# A helical minibinder against a DUF86 domain-containing protein

The starting design was a 93-residue minibinder that laid its first and third helices against a largely helical surface of a DUF86 domain-containing protein from Bacillales. All structures and binding outcomes described here were computed from models of the complex, and none was measured.

Target sequence: MQRNPKVFLEDILSAANKIQKYTKNMGYEAFLDNELVCDAVIKNILVIGEATKNIPEQIRQANPHIEWRKMSGMRDDDSWLFFY

Starting design: DEDEDELIEKIDETLKDFGERMMEEMKEALEEIKEEIKSSKDDSESKEVILKLIEAAKKQLSDILKDGKSASELFSIVLEQLIAFIKAFRLLQ

On binder helix 1, Leu7, Ile11 and Phe18 followed the target helix that carries Leu9, Leu13 and Ile19. On helix 3, Phe75, Leu79 and Ile86 covered a hydrophobic patch including the target's Phe31, Ile45, Ile48 and Met74. Salt bridges joined binder Asp3 to target Lys6, and binder Arg90 to target Asp39. Each trial edited the current lead, the best binder design up to that point.

## Trial 1: V49R

Following V49R, the target was predicted to be bound about as well as by the starting design. Neither valine nor arginine at this helix 2 position kept contact with the target, which probably explains why the added charge mattered so little. The edit was dropped.

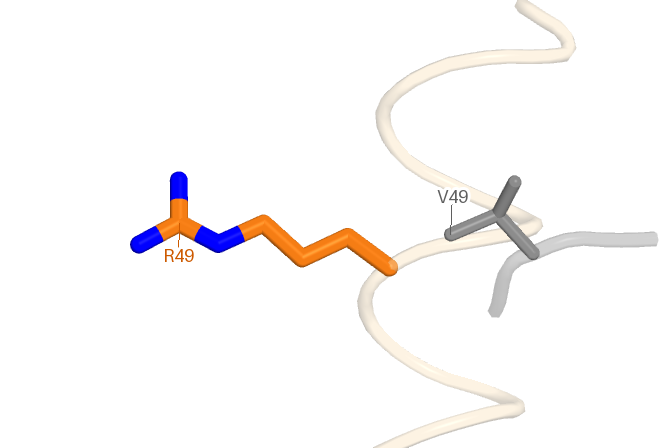
V49R, with the old side chain in gray overlaid on the new in orange; target residues, blue in close-ups, are too distant to appear. Here and below, any dashes link polar atoms that lie close in one sampled model; some don't hold up in repeat predictions, and the text doesn't count them.

## Trial 2: R21E

Against the current lead, R21E left predicted binding essentially unchanged. On helix 1, Arg21 had hydrogen-bonded to target Thr23 and the backbone of Gln20, whereas glutamate only grazed target Gln20 and Lys24. Those bonds appeared dispensable, perhaps because water could replace them. Arginine was retained.

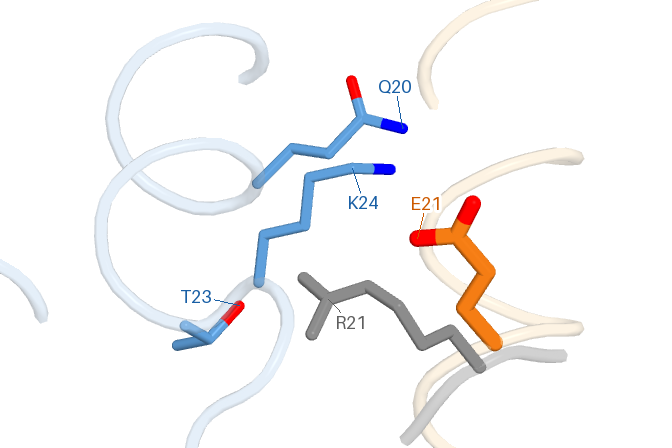
R21E beside target Gln20, Thr23 and Lys24.

## Trial 3: D12E

In this binder, D12E boosted predicted binding. Like aspartate, the helix 1 glutamate hydrogen-bonded to target His65 and rested against Ile66, both in a loop. Elsewhere, binder Arg21 gained contact with target Lys24, and binder Ser72 with target Glu67. The extra methylene may have let the carboxylate reach the loop while the helices settled more comfortably. The edit was carried forward.

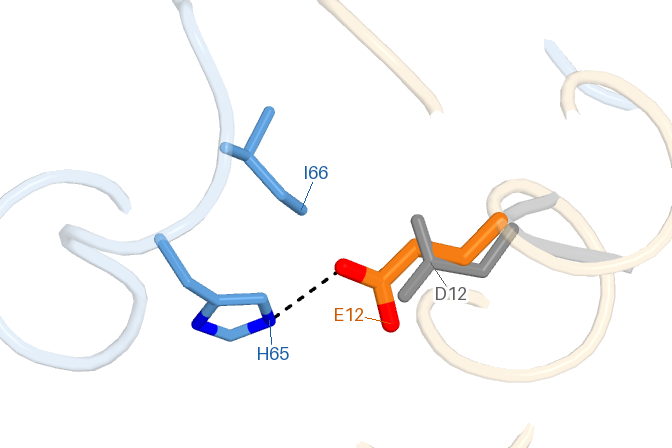
D12E with target His65 and Ile66.

## Trial 4: I11L, E25I and R90Y

With I11L, E25I and R90Y, predicted binding went down sharply, and no reliable placement on the target emerged. Binder Ile11 had nestled among target Leu9, Ile12 and Leu13, while Glu25 only brushed target Thr23. Binder Arg90 had paired with target Asp39 and lain against Phe82 and Phe83. Tyrosine cannot form that salt bridge, and leucine branches differently from isoleucine, but neither effect was isolated. The edits were discarded.

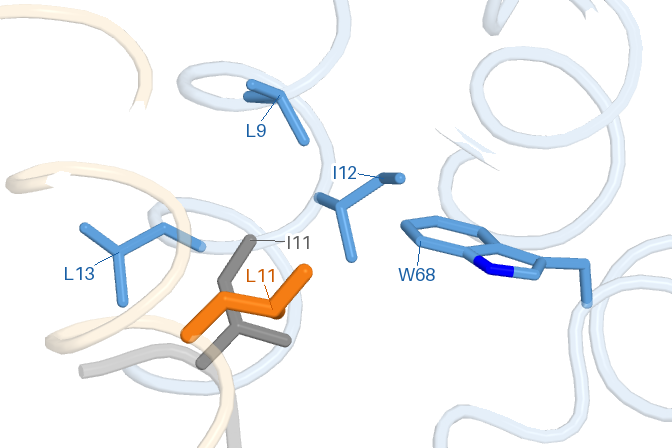
I11L with target Leu9, Ile12, Leu13 and Trp68.

## Trial 5: D3Q, M22Y and S72H

When D3Q, M22Y and S72H were introduced, modelled binding was weakened. On helix 1, Gln3 made a hydrogen bond to target Lys6 in place of the salt bridge, and Tyr22 kept methionine's contact with target Tyr28 but not with Thr23. On helix 3, His72 preserved serine's packing but lacked its hydrogen bond to the backbone of target Glu67. Any of these losses could have contributed, and the current lead stood.

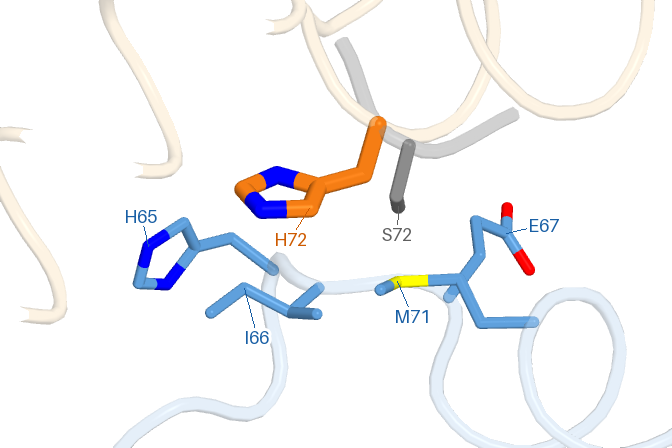
S72H near target His65, Ile66, Glu67 and Met71.

## Trial 6: E32R, L82F and L91F

The combination of E32R, L82F and L91F was worth a look because it hardly moved predicted binding. Binder Arg32 replaced a like-charge approach to target Glu29 with a salt bridge. On helix 3, Phe82 reached target Val41 as well as Tyr28 and Phe31, but Phe91 lost leucine's contact with the target's own Phe82. Gains and losses may have cancelled, or each may have been small. None of the edits was kept.

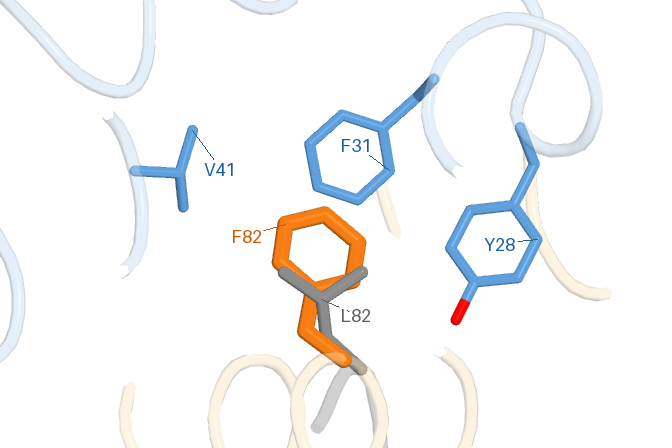
L82F with target Tyr28, Phe31 and Val41.

## Trial 7: K10P, R21M and S72D

Following K10P, R21M and S72D, the target was predicted to be bound far less well, and the binder's position became uncertain. Binder Lys10 had leaned on target Leu13, and proline there could disrupt helix 1. Methionine lacks the hydrogen-bonding group of binder Arg21, while aspartate would put a negative charge where binder Ser72 had met target Glu67. These possible causes could not be separated, and the set was rejected.

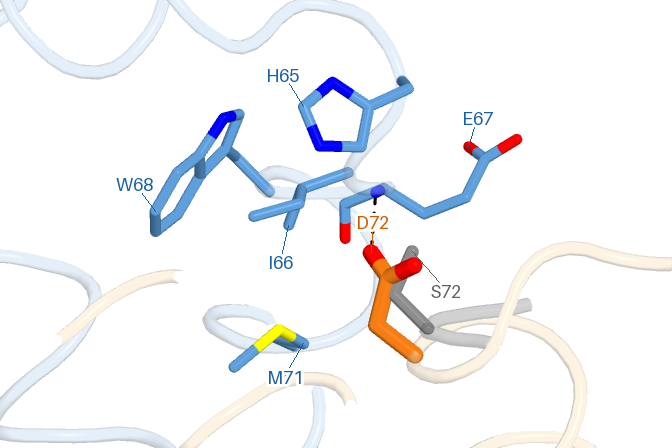
S72D with target His65, Ile66, Glu67, Trp68 and Met71.

## Trial 8: I11M, R21F and R90S

Against the current lead, I11M, R21F and R90S were predicted to give a much poorer binder, with no dependable model of the complex. Flexible methionine replaced the branched isoleucine facing target Leu9, Ile12 and Leu13. Phenylalanine could not reproduce arginine's bonds to target Gln20 and Thr23, nor serine the salt bridge to target Asp39. As in trial 4, binder positions 11 and 90 changed together, so either might have mattered. The edits were dropped.

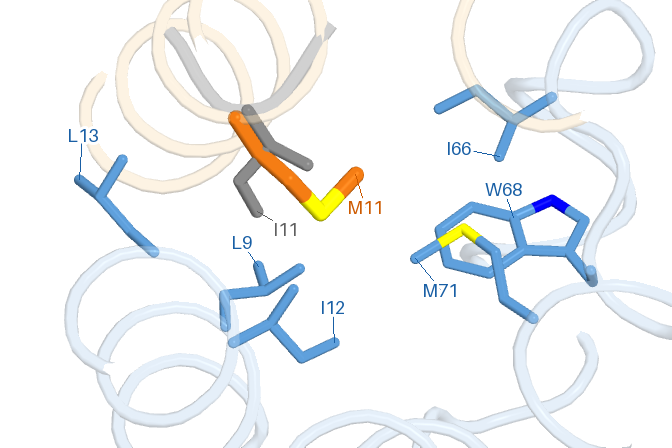
I11M with target Leu9, Ile12, Leu13, Ile66, Trp68 and Met71.

## Trial 9: F18Q

In this binder, F18Q reduced predicted binding. The helix 1 phenylalanine had covered target Ile19 and Gln20. Glutamine still touched Gln20 and hydrogen-bonded to the backbone of target Ala16, but it lost Ile19, and several other helix 1 contacts lapsed. The polar bond apparently did not repay the lost hydrophobic burial, so phenylalanine stayed.

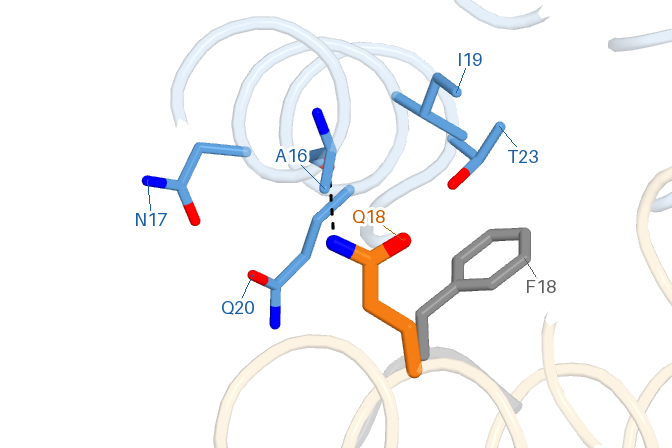
F18Q with target Ala16, Asn17, Ile19, Gln20 and Thr23.

## Trial 10: S76V

With S76V, predicted binding went up. Serine on helix 3 had scarcely reached target Lys70 and Met71, whereas valine fitted against both and against Met74, although binder Phe75 lost its contact with that methionine. Valine's methyl groups probably filled a space lined by the methionines and the hydrocarbon stem of the lysine. This design became the current lead.

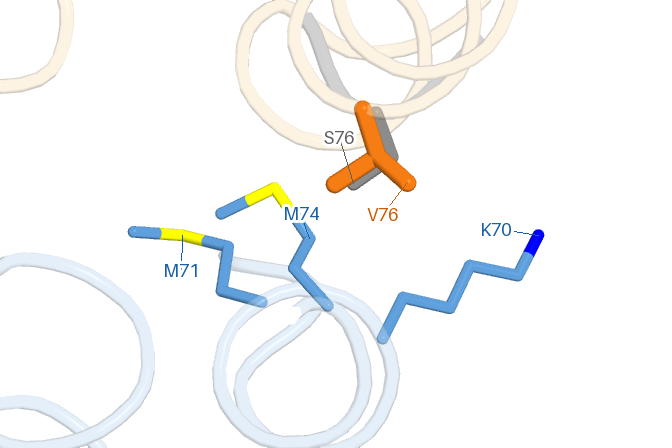
S76V with target Lys70, Met71 and Met74.

## Trial 11: D17T, E73Y and K87R

When D17T, E73Y and K87R were introduced, computed binding was weakened. Binder residue 17 only skimmed target Gln20 in either form. On helix 3, Arg87 added target Phe83 to lysine's contact with Phe82. Binder Tyr73 removed a negative charge near target Glu67 but also gave up the salt bridge and packing with target Lys70, a plausible though unproven cause of the decline. The set was not kept.

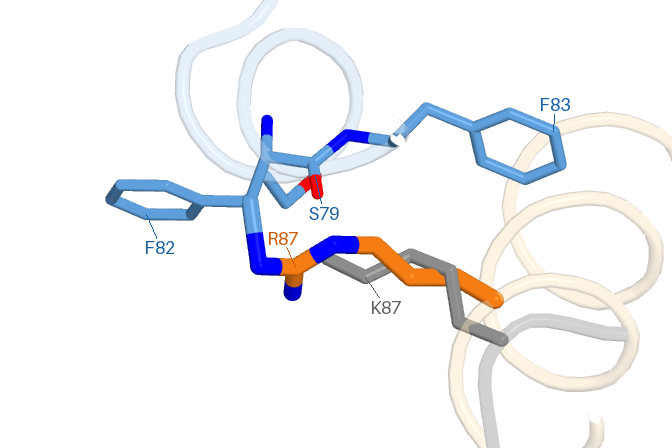
K87R with target Ser79, Phe82 and Phe83.

## Trial 12: L79I

L79I merited a look because it improved predicted binding. Both isomers, midway along helix 3, touched target Ile45 and Met74. Nearby, binder Phe75 regained target Met74, while binder Ile83 lost target Ile45. Branching closer to the backbone may have suited this patch, though the contacts alone did not explain the gain. The edit was carried forward.

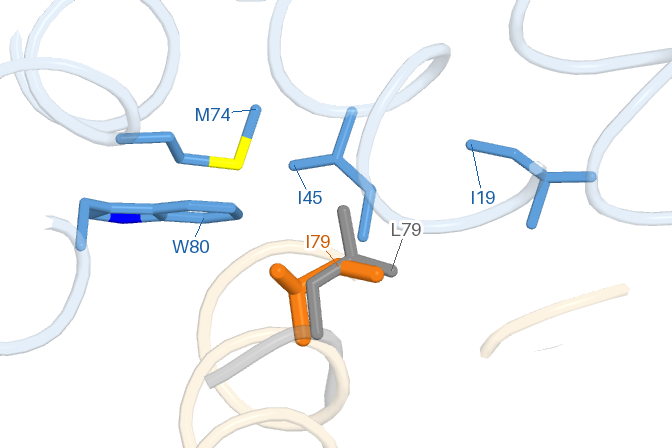
L79I with target Ile19, Ile45, Met74 and Trp80.

## Trial 13: I50L

Following I50L, the target was expected to be bound about as well as by the current lead. Neither side chain engaged the target steadily from helix 2, so this conservative exchange presumably had little influence on the interface. Isoleucine remained.

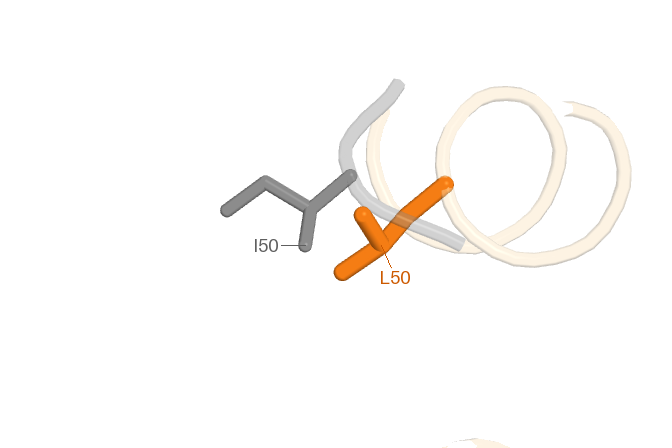
I50L, with no target residue near enough to be drawn.

## Trial 14: L61V

Against the current lead, L61V was predicted to give an essentially unchanged binder. This helix 2 position made no lasting target contact before or after. Binder Phe85 picked up target Leu32 and binder Arg21 released target Lys24, with no evident net effect. The edit was dropped.

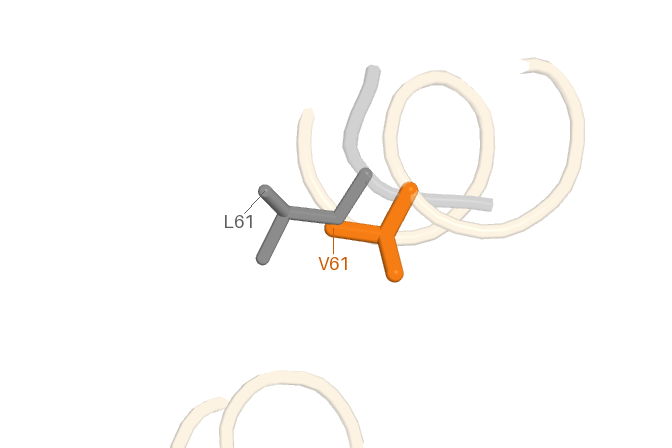
L61V, with no target residue within drawing distance.

## Trial 15: I8M, E12R and R21L

In this binder, I8M, E12R and R21L greatly reduced predicted binding and left the bound arrangement unresolved. On helix 1, Ile8 had touched target Leu9 and Asn63, Glu12 had bonded to target His65, and Arg21 to target Gln20 and Thr23. Reversing the charge beside His65 was a reasonable suspect, but it was not tested alone. The current lead stood.

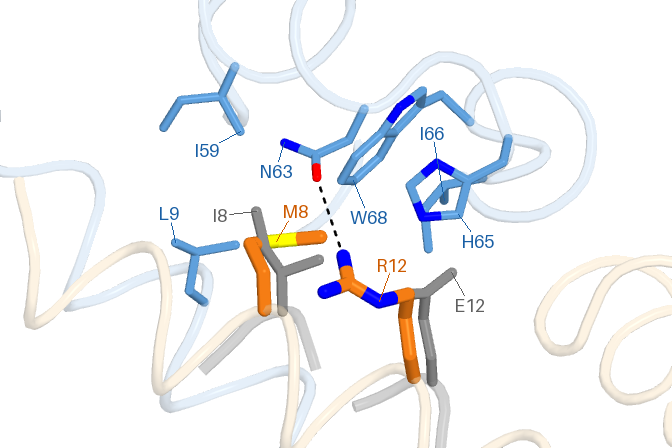
I8M and E12R with target Leu9, Ile59, Asn63, His65, Ile66 and Trp68.

## Trial 16: M22L

With M22L, modelled binding went down. Methionine had reached from helix 1 to target Tyr28, whereas leucine found no consistent partner. Binder Phe18 also lost target Thr23, and binder Arg21 lost a hydrogen bond to target Gln20. A flexible, unbranched chain may have suited the surrounding packing better, quite apart from touching Tyr28. Methionine was retained.

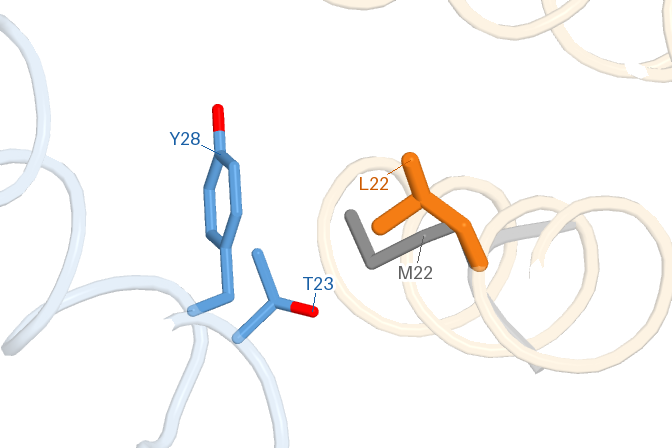
M22L with target Thr23 and Tyr28.

## Trial 17: L15M, F85M and F89H

When L15M, F85M and F89H were introduced, predicted binding was improved. Binder Met15 and Met85 kept their predecessors' contacts with target Met71 and Tyr28, respectively. Near the end of helix 3, Phe89 had simply lain against target Leu32 and Asp33. Histidine still touched Leu32, and it hydrogen-bonded to that residue's backbone and to Asp33.

Binder Ile83 also regained target Ile45, while binder Met22, Met26 and Leu82 lost target Tyr28. A polar ring may have matched this partly polar edge better, although no single edit could be credited. All three were carried forward.

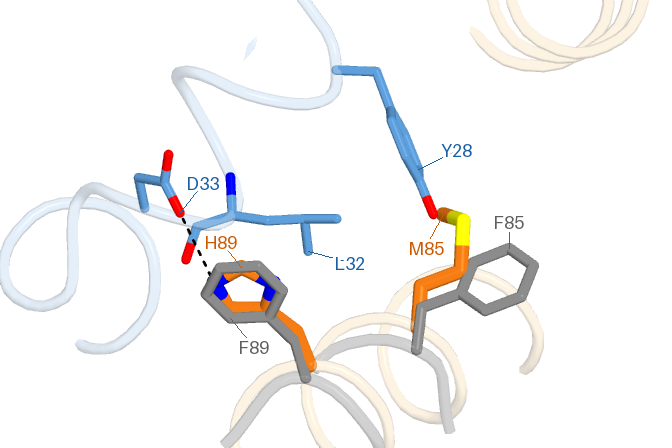
F89H and F85M with target Tyr28, Leu32 and Asp33.

## Trial 18: E4D

E4D was worth noting because it left predicted binding about where it was. Early in helix 1, the shorter aspartate kept target Leu9 but lost Lys6, whose salt bridge to binder Asp1 also lapsed. Binder Met22 gained contacts with target Thr23 and Tyr28, possibly offsetting this. The edit was not kept.

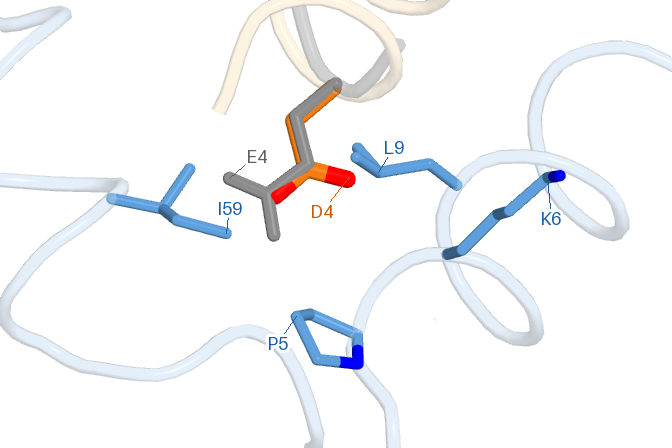
E4D with target Pro5, Lys6, Leu9 and Ile59.

## The final design

The best design was that of trial 17. It carried D12E, L15M, S76V, L79I, F85M and F89H, and was predicted to bind far better than the starting design, through a confidently modelled interface.

Final sequence: DEDEDELIEKIEETMKDFGERMMEEMKEALEEIKEEIKSSKDDSESKEVILKLIEAAKKQLSDILKDGKSASELFVIVIEQLIAMIKAHRLLQ

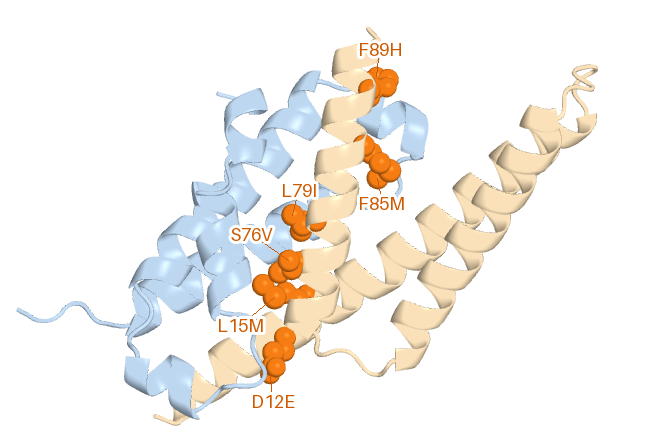
The final complex, with the target in pale blue, the binder in pale orange and the side chains that differ from the start as orange spheres.

## What the target wants from a binder

The predictions favored hydrophobic faces on binder helices 1 and 3. Single edits supported phenylalanine at 18 against target Ile19, methionine at 22, valine at 76 beside target Lys70 and Met71, and isoleucine at 79 against target Ile45 and Met74. Binder Leu7, Ile11, Phe75 and Ile86 extended those faces, though none was tested alone.

At the polar margins, the models preferred glutamate to aspartate at binder position 12, facing target His65. Grouped edits gave more tentative support to histidine at 89 beside target Asp33, with methionines at 15 and 85, and to a small serine at 72 against the target loop. The best design also kept salt bridges from Asp3 to target Lys6 and from Arg90 to target Asp39.

The predictions argued against glutamine at binder position 18 and leucine at 22. Less directly, they discouraged proline within helix 1, a positive charge at 12, a bulky or acidic residue at 72, tyrosine at 73, and changing 11 and 90 together. Binder position 21 tolerated glutamate, while hydrophobic residues there appeared only in combinations predicted to bind far worse. The edits tried on helix 2, away from the target, brought no predicted gain.